The target is the flagellar protein FliT from Coprothermobacter.

Target sequence: MEGVDALLKRYSELLDDVIDAISHSDLDKVSKYVLVLQDVITLIAQELEEHPEEKHKHADTVKVIHEKQQKIISLLELQAQDLLREVEETTNTYQARKTYEQNKGIR

Starting nanobody, numbered sequentially along its chain: QVQLQESGGGLVQAGGSLRLSCAASGSISSILYAGWYRQAPGKQREFVAISIRGLTNYAGSVKGRFTISRDNAKNTVYLQMNSLEPEDTAVYYCNVQVGRDDYWGQGTQVTVSA

All structures and outcomes here are computed predictions, and none has been tested in the laboratory.

The first step, R53Q/N57T, is predicted to weaken binding greatly. Both positions lie in the nanobody's CDR2, where R53 forms salt bridges with the target's E13 and D17, and N57 hydrogen bonds to the target's D39 and L35 backbone. Glutamine gives up the positive charge, and threonine is shorter than asparagine. The variant has no reliable modelled pose, and either mutation could be responsible.

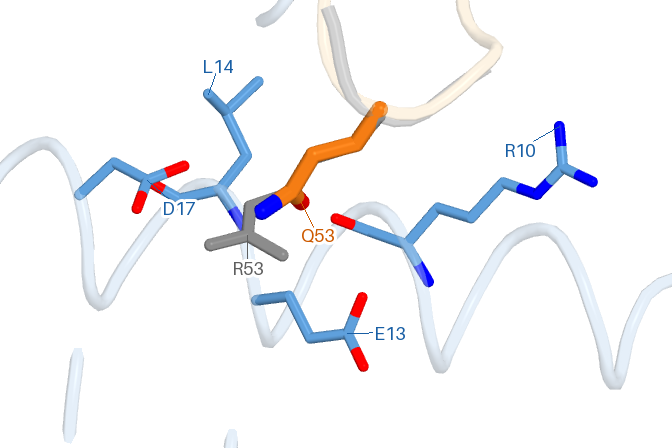
R53Q laid onto the earlier design's pose near target R10, E13, L14 and D17, with the old side chain gray, the new one orange and target residues blue. Each close-up shows one of several predicted models, with close polar atoms joined by dashes; some don't hold up in repeat predictions, and the text doesn't count them.

Here N57S/Q97D raises predicted binding, and both mutations are carried forward. Serine 57 loses the hydrogen bond to the target's L35 backbone but keeps the one to D39 and still rests against V36. In CDR3, Q97 lay against the target's K29 and hydrogen bonded to its Y33, whereas D97 forms a salt bridge with K29. An acid plausibly suits this lysine-bearing patch, though the gain belongs to the pair.

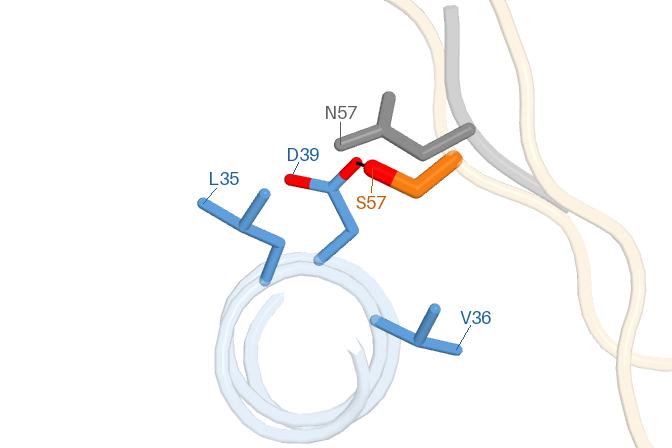
N57S with target L35, V36 and D39.

Of the two, the best design so far and its I50G/D101N variant, the better predicted binder is the variant, by a wide margin. Glycine removes the CDR2 side chain that lay against the target's K32 and V36, while N101 removes a CDR3 negative charge and only grazes the target's K29. Elsewhere, the binder's D97 switches its salt bridge from K29 to K32, its L32 settles against the target's D17, and its L55 leaves V36. Removing bulk may let the loops seat better, but neither mutation is tested alone. Both are kept.

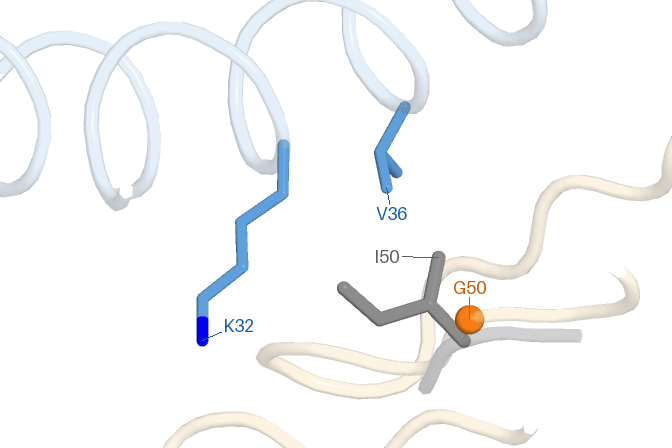
I50G with target K32 and V36.

It seems from the prediction that the Y33W/L55V variant binds less strongly than the best design so far. Tryptophan in CDR1 keeps the tyrosine's contacts with the target's K32 and Y33, valine keeps the leucine's with R10 and V40, and both now reach V36. However, the binder's R53 loses its salt bridge to E13, and S57 fits less closely against D39. The added nonpolar contact may come at the expense of these polar partners, and the variant is dropped.

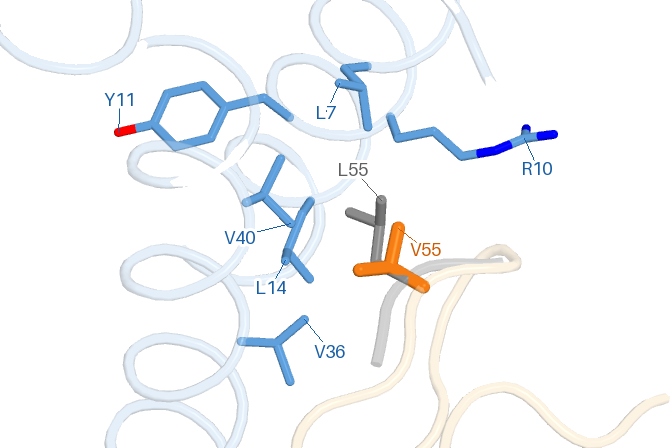
L55V with target L7, R10, Y11, L14, V36 and V40.

L32K/T56F has almost no effect on predicted binding. In CDR1, lysine lies against the target's D17 as leucine did and adds a salt bridge. In CDR2, T56 only brushes the target's V36 and D39, and phenylalanine extends that faint contact to V40. An exposed salt bridge may gain little over the water it displaces, especially with the binder's R53 already paired to D17. Neither mutation is kept.

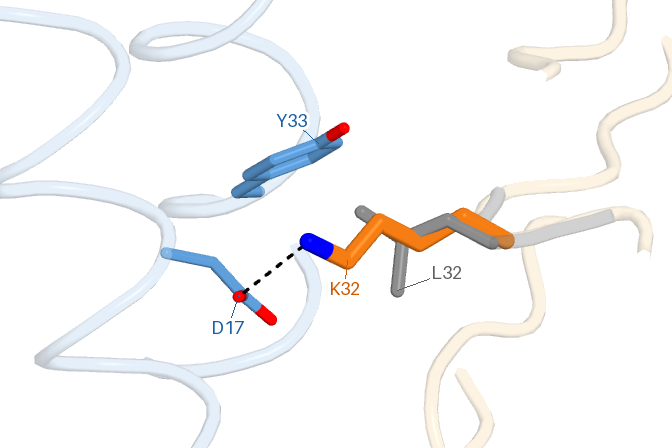
L32K with target D17 and Y33.

Here R53K/D97R sharply lowers predicted binding, leaving no dependable pose. Lysine keeps the charge at position 53 but lacks the broad guanidinium group with which arginine engages the target's E13 and D17. The binder's D97 pairs with the target's K32, touches K29 and hydrogen bonds to its Y33, so arginine there would bring a positive charge toward the lysines. Repulsion is a likely contributor.

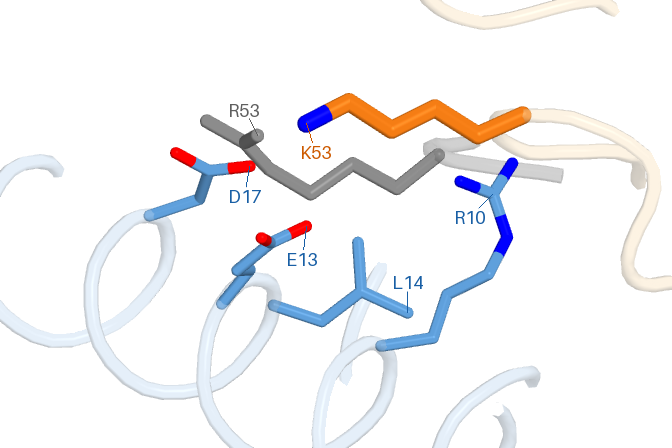
R53K with target R10, E13, L14 and D17.

Between the best design so far and the L32I/I52Q variant, the prediction strongly favors the former. The binder's I52, in CDR2, sits against the target's L14, Y33 and V36. Glutamine retains these neighbors and adds a hydrogen bond to D17, but R53 no longer lies closely against D17, and I32 only skims the acid that leucine rested on. A polar amide probably fits this hydrophobic patch poorly and may disturb the arginine next door.

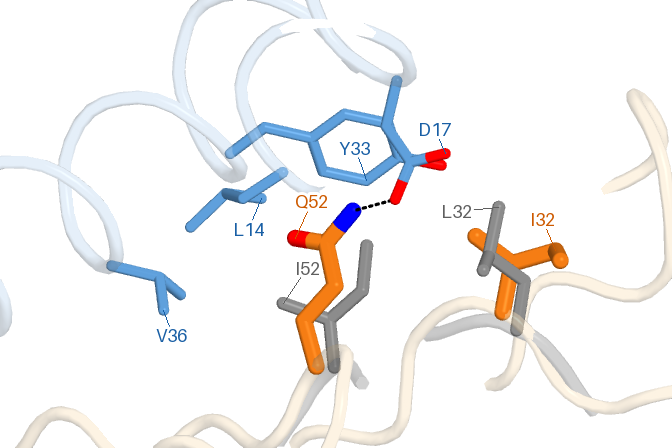
I52Q and L32I with target L14, D17, Y33 and V36.

The L55Y/D102M variant appears in the model to bind far less strongly than the best design so far, and no trustworthy pose emerges. The binder's L55 fits against the target's R10 and V40, where a tyrosine ring may be too large. Methionine at 102 in CDR3 cannot make the aspartate's salt bridge to the target's K32. Crowding, lost charge pairing or both could explain the drop.

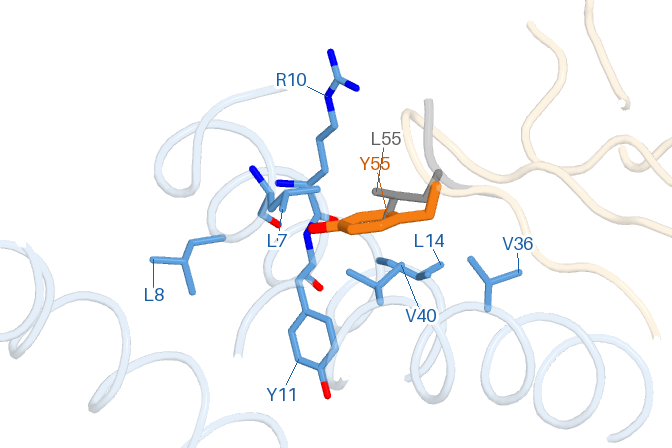
L55Y laid onto the earlier design's pose, with target L7, L8, R10, Y11, L14, V36 and V40.

Y33H/R53K is predicted to weaken binding severely. Histidine offers a smaller, more polar ring where the binder's tyrosine rests on the target's K32 and Y33, and lysine again replaces the arginine paired with E13 and D17. The model cannot place this variant with confidence. Since R53K has now fared badly with different partners, positive charge alone may not suffice at 53.

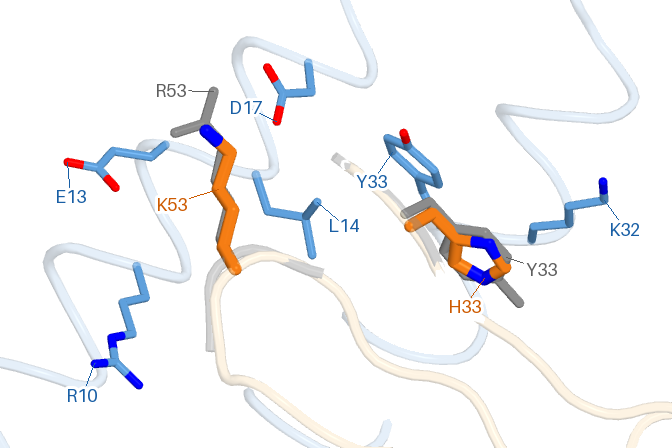
R53K and Y33H with target R10, E13, L14, D17, K32 and Y33.

Here L32G/I52Y lowers predicted binding by a large amount. Glycine gives up the leucine's contact with the target's D17. Tyrosine 52 still touches the target's L14 and Y33, but leaves V36 and hydrogen bonds to D17. The binder's R53 loosens against D17, and its D97 and R100 lose contacts with K29. As with glutamine, a polar group reaching D17 from position 52 seems a poor exchange for compact hydrophobic contact.

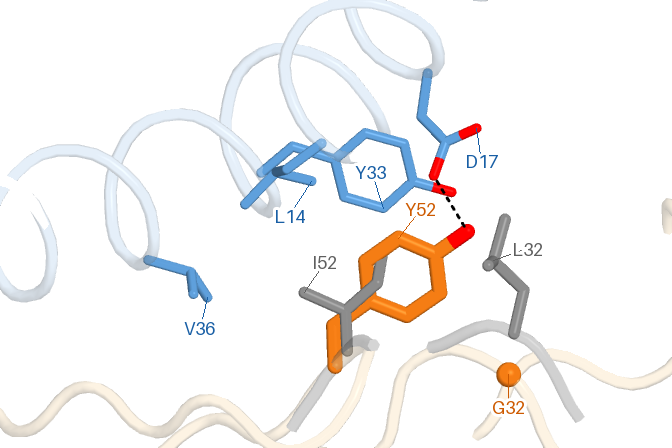
I52Y and L32G with target L14, D17, Y33 and V36.

Of the best design so far and the L32R/D97Q variant, neither is clearly the better predicted binder. Arginine 32 trades the leucine's close contact with the target's D17 for a salt bridge. Glutamine 97 loses the salt bridge to the target's K32 but still touches K29 and hydrogen bonds to its Y33. The binder's R53 gains contact with L14, R100 loosens against H24, and D102 sits near the like-charged target D28. Gains and losses may cancel, so an acid at 97 appears dispensable in this setting. The design stays unchanged.

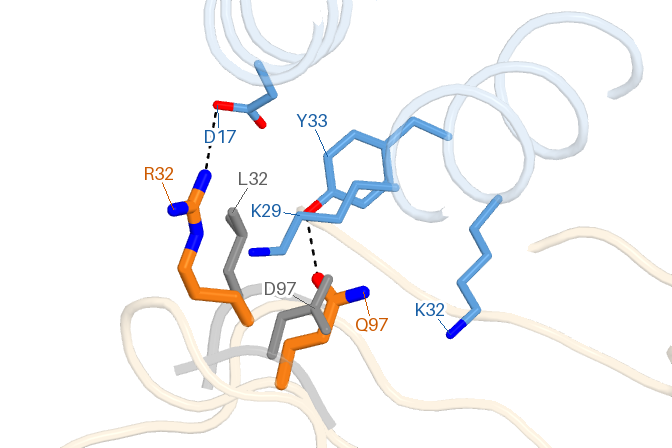
D97Q and L32R with target D17, K29, K32 and Y33.

The L55I/Y58Q variant is expected to bind much less strongly than the best design so far. Isoleucine keeps the leucine's contacts with the target's R10 and V40 and adds V36, while position 58 in CDR2 only grazes the target's D39 as either tyrosine or glutamine. These contacts do not explain the loss. Branching close to the backbone, shared by isoleucine and valine, may suit position 55 poorly, or Y58 may support the loop.

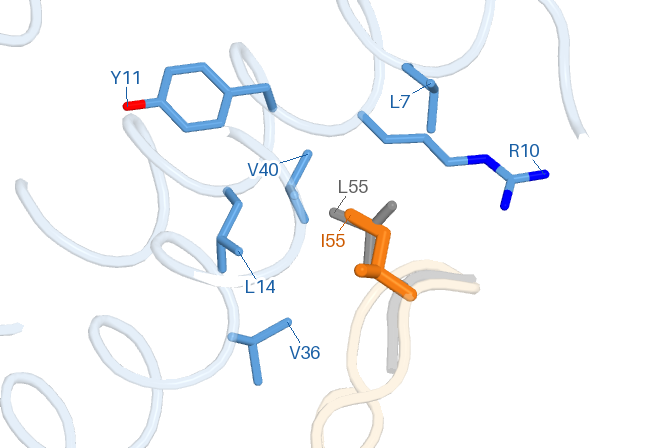
L55I with target L7, R10, Y11, L14, V36 and V40.

R53S/R100P greatly weakens predicted binding, and the variant finds no convincing pose. Serine is too short and lacks the charge to replace the salt bridges to the target's E13 and D17. In CDR3, R100 pairs with the target's D20, lies against and hydrogen bonds to H24, and reaches K29 through a backbone hydrogen bond. Proline removes that side chain and constrains the backbone, so the pair probably releases anchors in both loops.

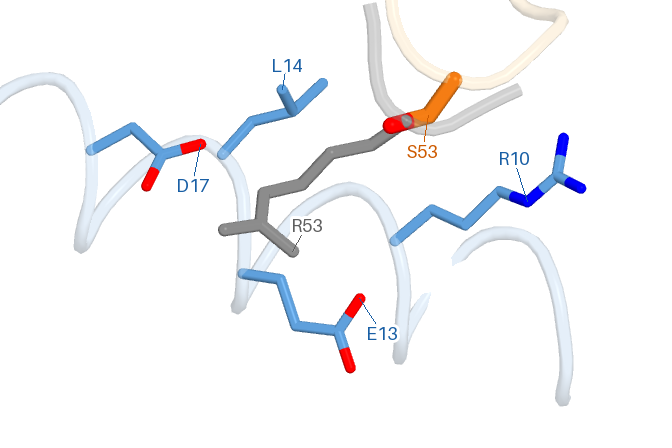
R53S with target R10, E13, L14 and D17.

Here Y33A/R53E lowers predicted binding steeply, again without a reliable pose. Alanine strips away the ring that meets the target's K32 and Y33. Glutamate would place a negative charge beside the target's E13 and D17, presumably turning attraction into repulsion. Every variant lacking R53 has lost its pose, although each also carries another mutation.

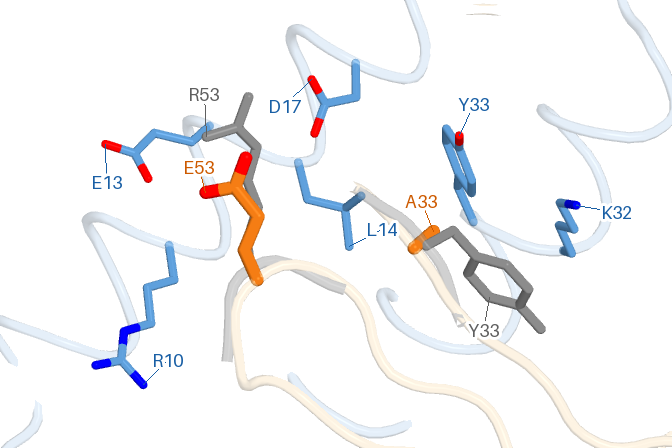
R53E and Y33A laid onto the earlier design's pose, with target R10, E13, L14, D17, K32 and Y33.

Comparing the L55F/D97R variant with the best design so far, the better predicted binder is the existing design, by far. The variant has no well-defined pose. Phenylalanine, like tyrosine, may crowd the leucine's place by the target's R10 and V40, while arginine 97 again puts a positive charge where aspartate faced the target's K29 and K32. Their separate effects remain unknown.

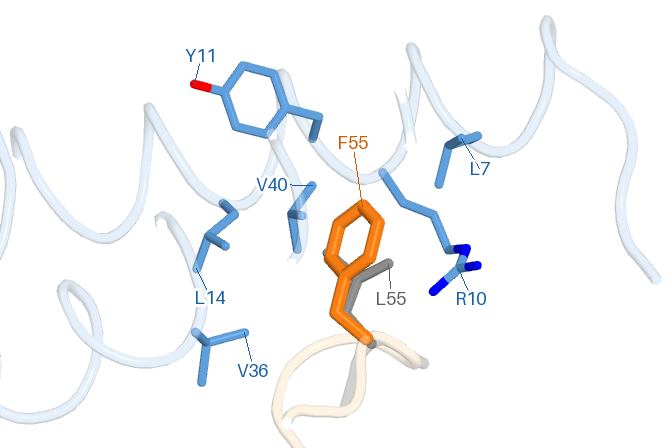
L55F with target L7, R10, Y11, L14, V36 and V40.

The modelled Y33S/Y58T variant seems to bind far less strongly than the best design so far. Serine loses the tyrosine's contact with the target's K32 and scarcely reaches the target's Y33. Position 58 gains a backbone hydrogen bond to the target's D39, but the binder's L32 leaves D17, and its D97 and R100 lose contacts with K29. The tyrosine at 33 may help seat the neighboring loops, though losing Y58 could also matter.

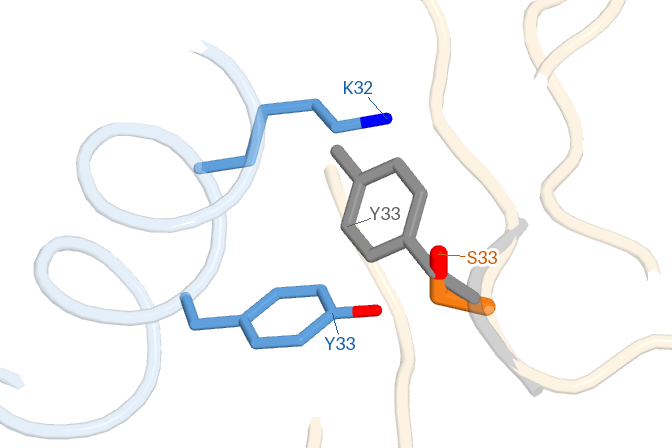
Y33S with target K32 and Y33.

The best design overall carries I50G/N57S/Q97D/D101N. It has a confidently modelled interface and is predicted to bind far better than the starting nanobody.

Final sequence: QVQLQESGGGLVQAGGSLRLSCAASGSISSILYAGWYRQAPGKQREFVAGSIRGLTSYAGSVKGRFTISRDNAKNTVYLQMNSLEPEDTAVYYCNVDVGRNDYWGQGTQVTVSA

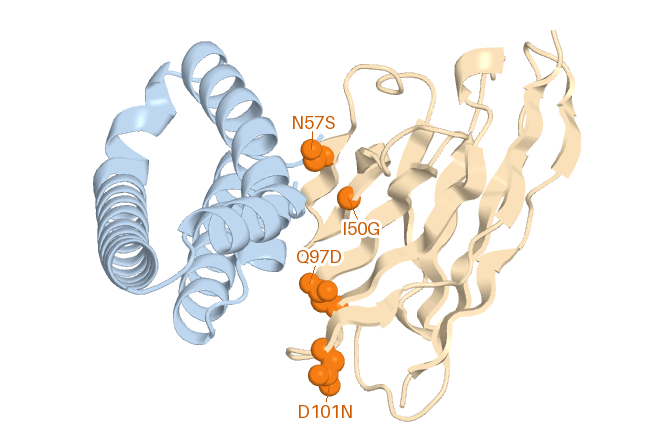
The whole final complex, with the target pale blue, the binder pale orange and the side chains that differ from the start as orange spheres.

The predictions favor a binder that covers this target's helical hydrophobic patch and matches the charges around it. In the middle, they favor isoleucine at 52 against the target's L14, Y33 and V36, leucine at 55 against R10 and V40, and tyrosine at 33 against the target's K32 and Y33, with framework F47 resting on L35. The target's acids call for arginines, at 53 for E13 and D17 and at 100 for D20. The target's K32 is met by the binder's D97, D102 and N95, although glutamine at 97 is tolerated alongside R32. Serine at 57 serves D39, and glycine at 50 with asparagine at 101 gives the largest predicted gain.

Because every step changes a pair of residues, these preferences are inferences. The predictions argue against replacing R53, even with lysine, and against arginine at 97, polar side chains at 52, aromatic or beta-branched ones at 55, and giving up the tyrosines at 33 and 58. Positive charge at binder position 32 is tolerated with no evident benefit, and a new contact seems worth little if it unsettles those already in place.